The target is the UPF0102 protein HMPREF0043_01988 from Actinomycetaceae.

Target sequence: MSFTVPALSVDAGARELGEWGEEVAARLLTAHGYAVLARNWRCRHGELDIVASAPAASTVVGVEVKTRRKGGRVGAIEAVSPEKAARLRRLLAAWADEHDARCDRLRVDLLAITVDDAGECLVEHVEGLS

Starting antibody Fv, numbered sequentially along the heavy (H:) and light (L:) chains: VH: EVQLQQSGPELVQPGASVKISCKTSGYTITSDETHWVKQSHGKSLEWIGGIDYEEGEKSYKQSFKDKATLTVDKSSSTAYMELNSLTSEDSAVYYCATEDIFYWGQGTLVTVSA VL: DILLTQSPAILSVSPGERVSFSCRASQSVKFWLHWFQQRINGSPRLLIEYAYSLLSGIPSRFSGSGSGTDFTLTINSVESEDIADYYCQQDHTDAPTFGSGTKLEIK

Structure prediction before any mutation:
Amino acid sequence: MSFTVPALSVDAGARELGEWGEEVAARLLTAHGYAVLARNWRCRHGELDIVASAPAASTVVGVEVKTRRKGGRVGAIEAVSPEKAARLRRLLAAWADEHDARCDRLRVDLLAITVDDAGECLVEHVEGLS
Amino acid sequence: EVQLQQSGPELVQPGASVKISCKTSGYTITSDETHWVKQSHGKSLEWIGGIDYEEGEKSYKQSFKDKATLTVDKSSSTAYMELNSLTSEDSAVYYCATEDIFYWGQGTLVTVSA
Amino acid sequence: DILLTQSPAILSVSPGERVSFSCRASQSVKFWLHWFQQRINGSPRLLIEYAYSLLSGIPSRFSGSGSGTDFTLTINSVESEDIADYYCQQDHTDAPTFGSGTKLEIK
């Protein structure tokens, strides 16, 4: 499967890198059969980067997107702590409640994106954060 | 990993007060509230109230509004519950828990002697 | 306050049997219902959140189902380590409430 990676300026700062990473994540999920239901959803308790339905089950997934440059330690991708995973699951439940989503499972995933100076990226998809 | 460490058991006389502490270690930045739960022998768990570390906002179950006082010390990541005017009905194990009631302290036994 | 009624109070089964725990809410809590296990002398341990979502590290023999007012926790094949009290809890409202609990005994 394929998708077009959007352009990223060599000089992109943290905000632009994050926006780019989220777009890459959304395109990747779509290419893998997910249906993107929401992006940058916010409520009083926080925000979710991406909400999507998984292709193989009645599962709604909240996706945390983390993006870094290869070789740069500043902004290196950190593991999602159990506490943050629990908060993300509560946020996903709030989204599902607000949208009357019917599903058999709520799940939170991490998409970790590493991009090099040539614009090549490596994506690691960690399903089911705990 | 998050740990909630509660103060030790208390043996108190009727009419006295007790103050139970709950110290959170690990990641205090991910837990915005501490909740308190009572468990009497042979009875279910009963939510008492919760308190927000950042703003100090409190919520109480109506039946505990005059019984319990919740406070926090953000600098030490410690929440407190004071129970006043103790009676035998207050004898129980008291738990603190994180906002999503995901992590629980070990419990503090309070025994009010007759 | 939302009343959660658990039945029966005690379940007594043999190892390997399938067992189901019932929790009924006095009004709809949608999917804001969670299941806890409490072993003797232990603190409550979250098993299932949001009616059906199994936490990481919890054996797959545990499952949850239901929505609205009627909820079920199921252990597909009971093991001796499952001896415990089981509670449901709702936080659909600002005042969370717990069920009265069901004690699981192994014959």

All structures and outcomes described here came from computer models, and none was measured in the laboratory.

## Trial 1: CDR-L1

L:Lys30→Ser replaced a lysine that lay against Asp97, on a target helix, and formed a salt bridge with it. Predicted affinity decreased, and the starting design remained the baseline. The variant could not be placed on the target with confidence. Serine is short and uncharged, so loss of the salt bridge was the likely cause.

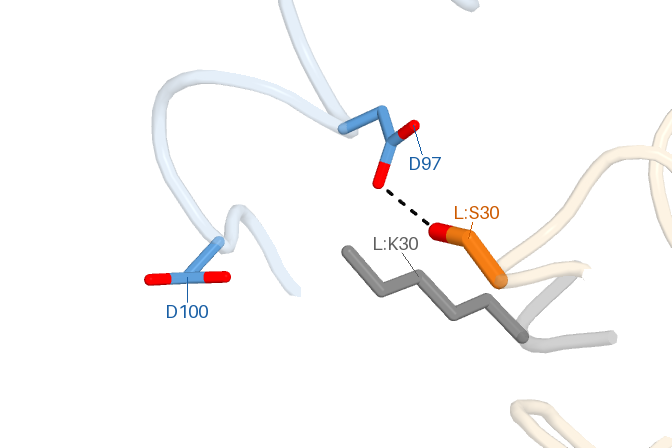
L:Lys30→Ser beside target Asp97 and Asp100, with the old side chain in gray, the new one in orange and target residues in blue. In every panel, a dashed line is a polar contact in that particular model; the text counts only contacts that most of the models share.

## Trial 2: CDR-L1 and CDR-L2

In L:Phe31→Ile/L:Leu55→Ile, the phenylalanine had covered target Ala93, Ala96 and Asp97, while the leucine had only grazed Arg89. The pair decreased predicted affinity and was dropped. No reliable binding mode emerged. A flat ring may cover the small alanines better than branched isoleucine does, although neither substitution was tested alone.

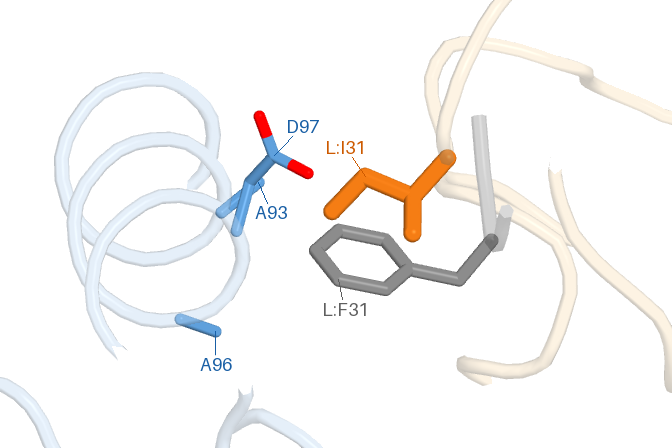
L:Phe31→Ile with target Ala93, Ala96 and Asp97.

## Trial 3: CDR-H1 and CDR-L2

H:Tyr27→Val/L:Tyr50→Asp exchanged two tyrosines. H:Tyr27 had made marginal contact with target Ser81 and Glu83, and L:Tyr50 had rested on Arg89, Ala93 and Leu106. There was a decrease in predicted affinity, so the baseline stood. The variant's placement was uncertain. Aspartate would offer little to the nonpolar Ala93 and Leu106, but the heavy-chain substitution may also have contributed.

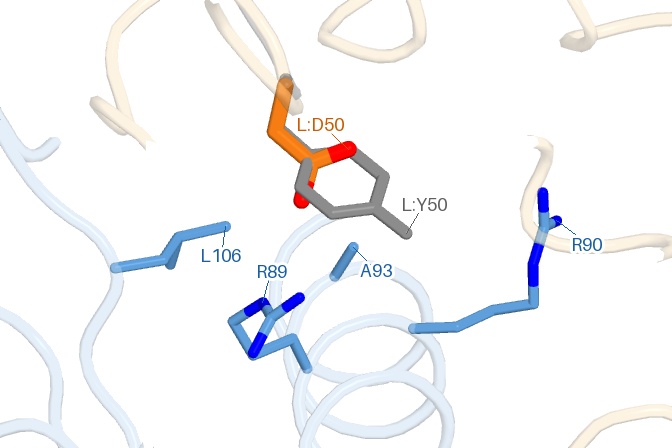
L:Tyr50→Asp, superimposed on the earlier design's pose, with target Arg89, Arg90, Ala93 and Leu106.

## Trial 4: CDR-H3 and CDR-L2

H:Glu99→Val/L:Tyr52→Arg altered a glutamate with no persistent target contact and a tyrosine that lay against target Asp104 and Arg105. Predicted affinity increased greatly, and this variant became the baseline.

H:Val99 only brushed target Arg90, and L:Arg52 only brushed Cys103 and Asp104. Such light contacts did not explain the size of the gain. Removing an unpaired charge near the interface may have helped, as may placing a positive charge near Asp104, but the two effects were not separated.

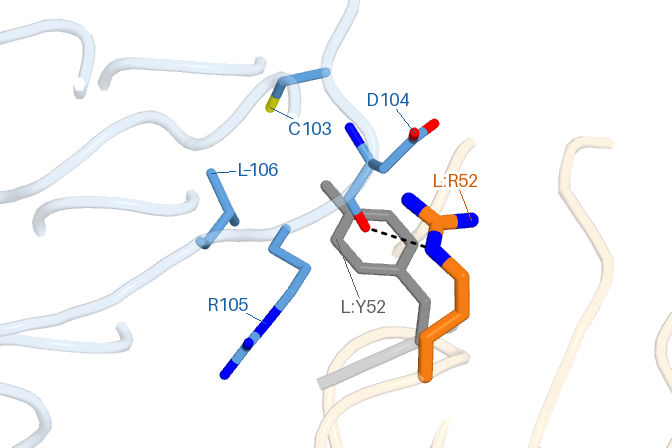
L:Tyr52→Arg with target Cys103, Asp104, Arg105 and Leu106.

## Trial 5: CDR-L3

L:Asp91→Lys reversed the charge of a residue that formed a salt bridge with target Arg90. Predicted affinity was essentially unchanged, and the baseline kept its aspartate. The lysine found no lasting partner on the target. The bridge apparently contributed little, perhaps because water competes well for exposed charges and a flexible lysine can turn away.

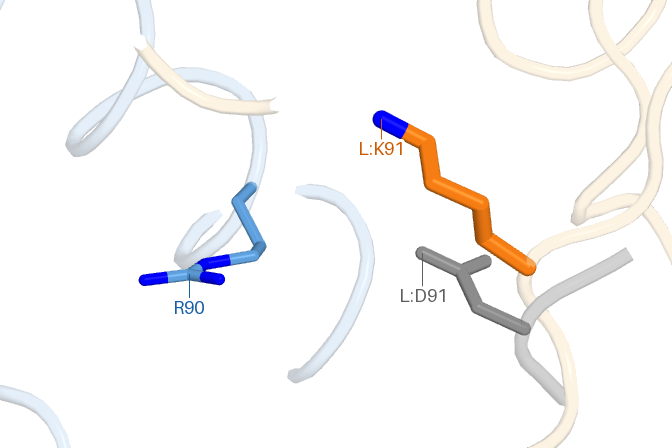
L:Asp91→Lys beside target Arg90.

## Trial 6: CDR-H1 and CDR-H3

H:Asp32→Phe/H:Asp100→Tyr put aromatic rings in place of two aspartates. H:Asp32 had sat close to the like-charged target Glu83, and H:Asp100 had lain against Arg90 in a salt bridge. The result was an increase in predicted affinity, and both substitutions entered the baseline.

H:Phe32 settled against target Glu83 and Arg87, and H:Tyr100 against Ala86, Arg87 and Arg90. Rings can pack along arginine's aliphatic stem and flat charged tip. This packing, together with relief of the repulsion at Glu83, probably outweighed the lost salt bridge.

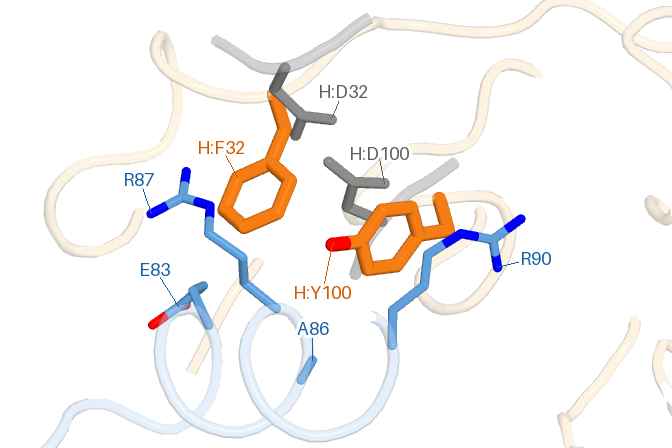
H:Asp32→Phe/H:Asp100→Tyr with target Glu83, Ala86, Arg87 and Arg90.

## Trial 7: CDR-L2 and CDR-L3

L:Tyr50→Gln/L:Asp91→Gln replaced the tyrosine, by then resting on target Arg90 and Ala93, and the aspartate paired with Arg90. A large decrease in predicted affinity followed, and the pair was discarded. The model gave no trustworthy arrangement of the complex. Since L:Asp91 had tolerated even a charge reversal, loss of the tyrosine's ring was the more likely cause.

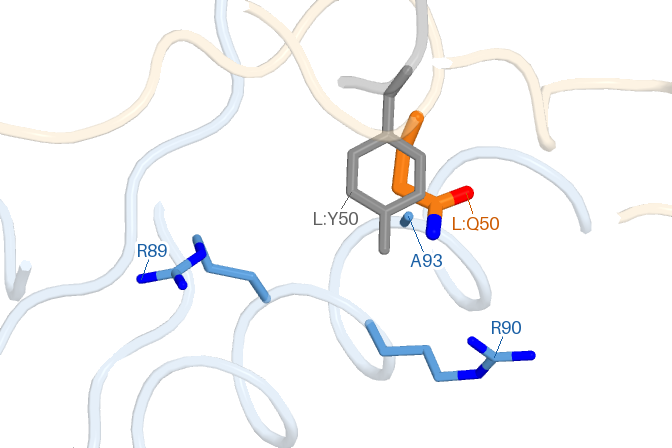
L:Tyr50→Gln with target Arg89, Arg90 and Ala93.

## Trial 8: CDR-H3 and CDR-L2

H:Tyr100→Thr/L:Tyr50→Trp shrank the side chain covering target Ala86, Arg87 and Arg90, and enlarged the one on Arg90 and Ala93. Predicted affinity decreased sharply, leaving the baseline as it was.

H:Thr100 reached only Arg90, while L:Trp50 lay against Arg89, Ala93 and Leu106 rather than Arg90. Elsewhere, H:Ser31 gained a hydrogen bond to target Glu83 and H:Val2 lost contact with it. Reduced coverage of the helix by threonine, a poorer fit of the bulkier tryptophan, or both could account for the result.

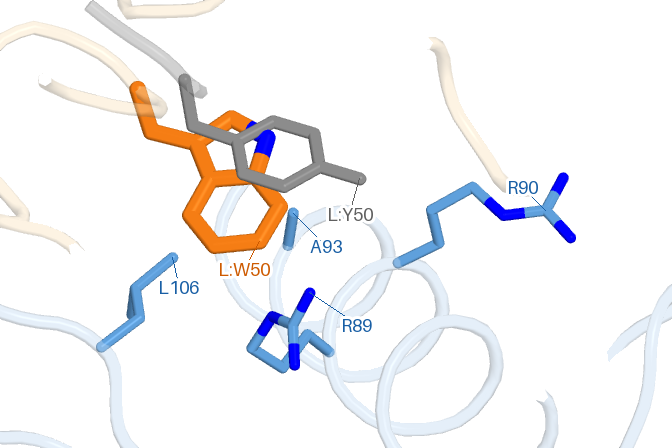
L:Tyr50→Trp with target Arg89, Arg90, Ala93 and Leu106.

## Trial 9: CDR-L2

L:Arg52→Ala/L:Ser53→Lys changed two neighbors that touched the target lightly, the arginine at Cys103 and Asp104 and the serine at Leu106. This combination decreased predicted affinity and was not kept.

L:Ala52 had no stable contact, and L:Lys53 just reached target Arg89. A new salt bridge between L:Lys30 and target Asp100 did not compensate. Moving the positive charge away from Asp104 and toward an arginine may have been unfavorable.

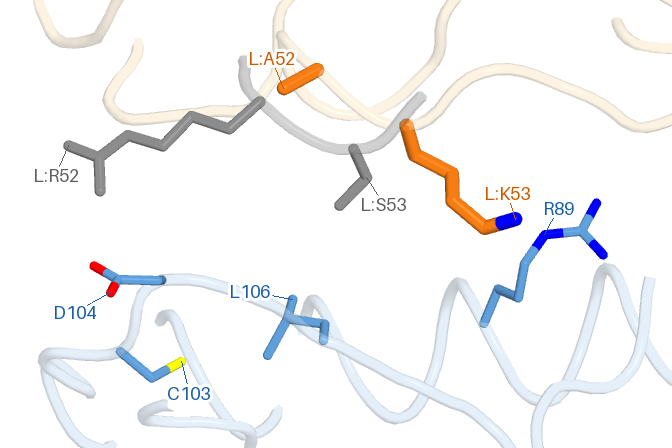
L:Arg52→Ala/L:Ser53→Lys with target Arg89, Cys103, Asp104 and Leu106.

## Trial 10: CDR-L2 and CDR-L3

L:Arg52→Tyr/L:Asp91→Gln restored the original tyrosine where arginine had skimmed target Cys103 and Asp104, and neutralized the salt-bridge partner of Arg90. Predicted affinity held about level, so the baseline was retained.

L:Tyr52 spread over target Cys103, Asp104, Arg105 and Leu106, and L:Gln91 hydrogen-bonded to Arg90. Unless the effects canceled, both positions accepted either residue. That hinted that H:Val99 mattered more than L:Arg52 in trial 4, and it supported blaming L:Gln50 in trial 7.

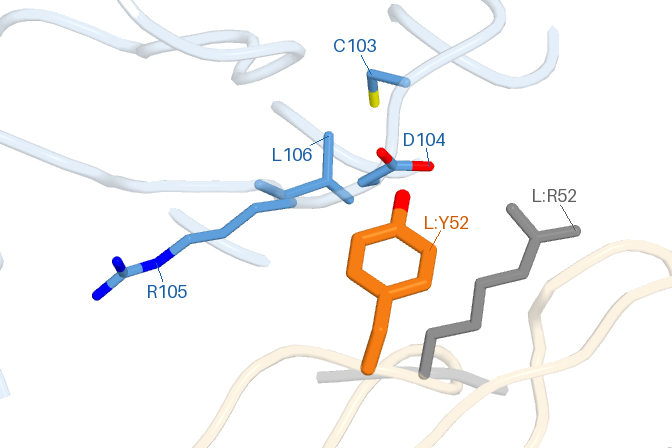
L:Arg52→Tyr with target Cys103, Asp104, Arg105 and Leu106.

## Trial 11: CDR-H3 and CDR-L3

H:Tyr100→Ser/L:Asp91→Tyr removed the ring lying on target Ala86, Arg87 and Arg90, and introduced one in place of the aspartate bridged to Arg90. Predicted affinity decreased, and neither substitution was carried forward.

H:Ser100 scarcely reached Arg90, and L:Tyr91 made no sustained contact. H:Val2 moved from target Glu83 to Pro82, and H:Ser31 gained a hydrogen bond to Glu83. As in trial 8, a small residue at heavy-chain position 100 left the helix less covered, a plausible cause that was again not isolated.

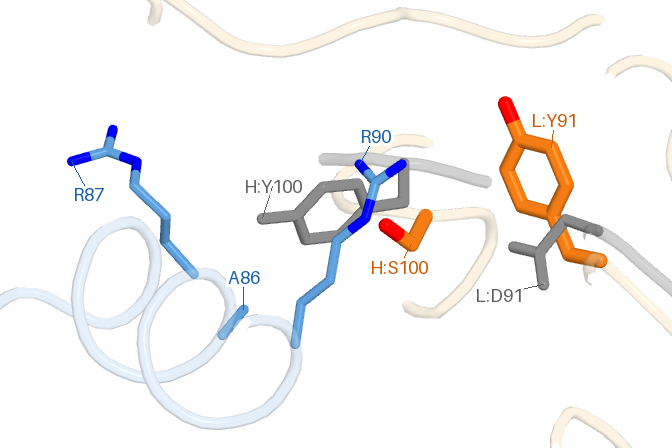
H:Tyr100→Ser/L:Asp91→Tyr with target Ala86, Arg87 and Arg90.

## Trial 12: CDR-L1

L:Lys30→Asn put a neutral amide in place of the lysine that packed against target Asp97 and paired with its charge. The substitution decreased predicted affinity, so lysine stayed. L:Asn30 still hydrogen-bonded to Asp97. Taken with the serine in trial 1, this suggested that polarity was not enough and that lysine's charge, its reach or both mattered.

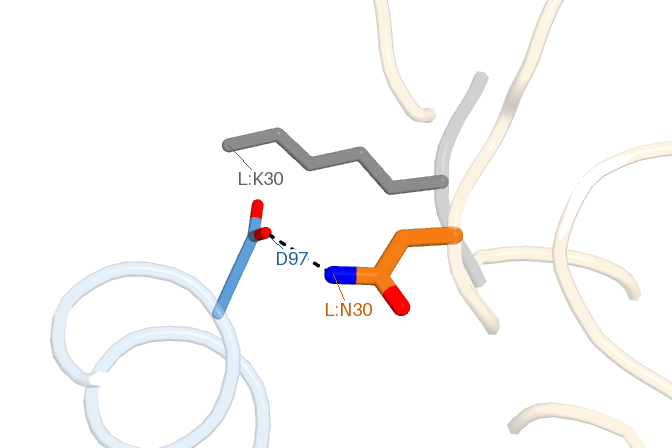
L:Lys30→Asn beside target Asp97.

## Trial 13: CDR-L3

L:Asp91→Asn/L:Asp94→Trp replaced the aspartate paired with target Arg90 and another that had no regular target contact. With both in place, predicted affinity decreased, and the baseline did not change.

Neither new residue engaged the target consistently. The lost bridge alone was an unconvincing explanation, given trial 5. An exposed tryptophan or the loss of two negative charges facing an arginine-rich helix may have been costly, but the contacts left the cause open.

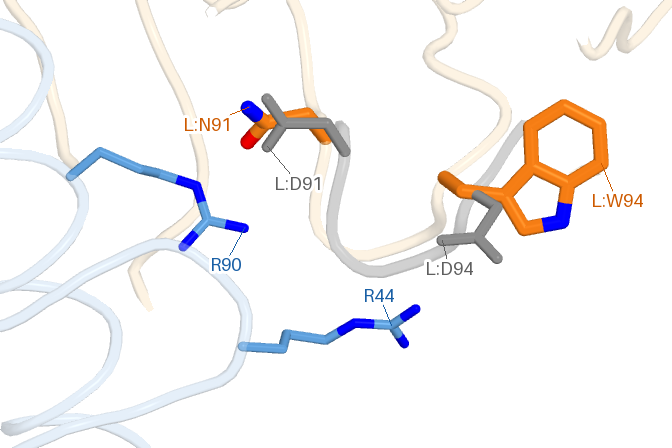
L:Asp91→Asn/L:Asp94→Trp with target Arg44 and Arg90.

## Trial 14: CDR-L2

L:Ser53→Phe placed a large ring where serine had made slight contact with Leu106, in a target strand. Predicted affinity decreased steeply, and the variant was set aside.

L:Phe53 packed against target Ala96, Cys103, Arg105 and Leu106, but the antibody shifted and L:Trp32 lost its packing on Ala93 and Asp97. The ring was probably too large for the existing arrangement and gained its contacts at the expense of more valuable ones.

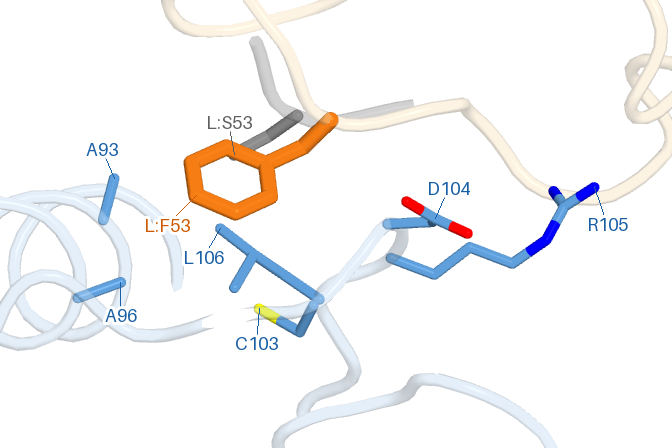
L:Ser53→Phe, with the old binder superimposed on the new pose, and target Ala93, Ala96, Cys103, Asp104, Arg105 and Leu106.

## Trial 15: CDR-L2

L:Ser53→Asn lengthened the same serine, on the fringe of target Leu106, into an amide. Predicted affinity increased, making this variant the baseline.

L:Asn53 packed against Leu106 and hydrogen-bonded to its backbone. Serine had made such a bond in the starting design but only weak contact in the later baseline. Asparagine probably had enough reach to secure the bond without the bulk of phenylalanine or the charge of lysine.

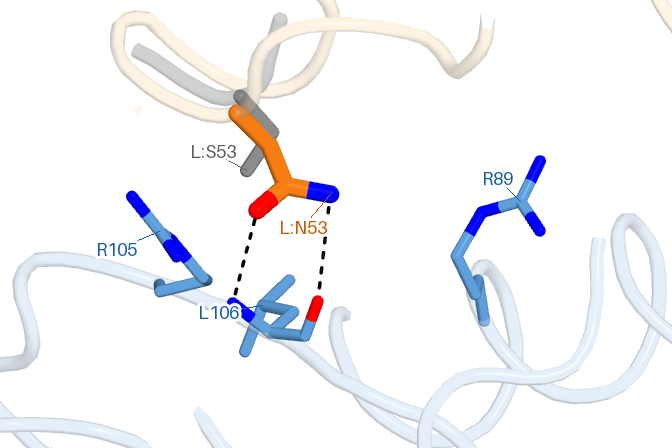
L:Ser53→Asn with target Arg89, Arg105 and Leu106.

## The best design and what the target favors

The best design came from trial 15 and carried H:Asp32→Phe/H:Glu99→Val/H:Asp100→Tyr/L:Tyr52→Arg/L:Ser53→Asn. Its predicted affinity was far higher than that of the starting design, and its interface was modeled with moderate confidence.

Final sequence: VH: EVQLQQSGPELVQPGASVKISCKTSGYTITSFETHWVKQSHGKSLEWIGGIDYEEGEKSYKQSFKDKATLTVDKSSSTAYMELNSLTSEDSAVYYCATVYIFYWGQGTLVTVSA VL: DILLTQSPAILSVSPGERVSFSCRASQSVKFWLHWFQQRINGSPRLLIEYARNLLSGIPSRFSGSGSGTDFTLTINSVESEDIADYYCQQDHTDAPTFGSGTKLEIK

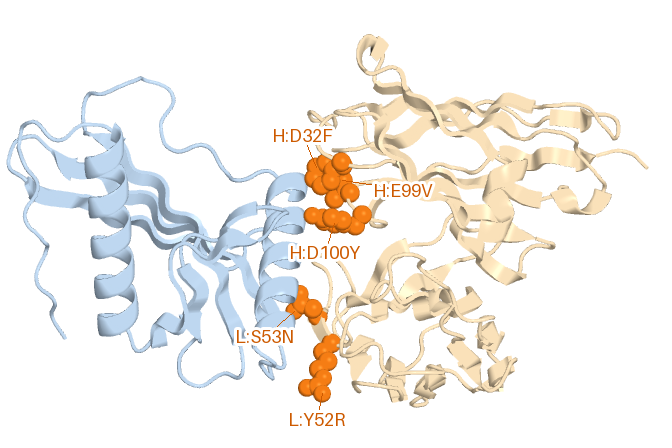
The whole final complex, with the target in pale blue, the binder in pale orange and the side chains that differ from the start as orange spheres.

The predictions favored aromatic coverage of the target helix running from Glu83 to Asp97. In the final model, H:Phe32 and H:Tyr100 lay on its Glu83, Arg87 and Arg90 end, with H:Val99 also against Glu83. L:Phe31, L:Trp32 and L:Tyr50 covered the alanine-rich stretch around Ala93. Every variant that replaced H:Tyr100, L:Phe31 or L:Tyr50 fared worse, though always alongside a second substitution.

Among the polar contacts, the clearest preferences were a long, positive side chain at L:30 for target Asp97 and a compact amide at L:53 for the Leu106 backbone. L:Arg52 ended in a salt bridge with target Asp104, but tyrosine appeared to serve about as well, and the bridge from L:Asp91 to Arg90 seemed dispensable. L:Glu49 paired with target Arg89 and, like L:Trp32, was never varied.

The predictions argued against acidic residues near target Glu83, small side chains at H:100, neutral replacements for L:Lys30, and bulk at L:53 that pushes the antibody off its contacts with the helix.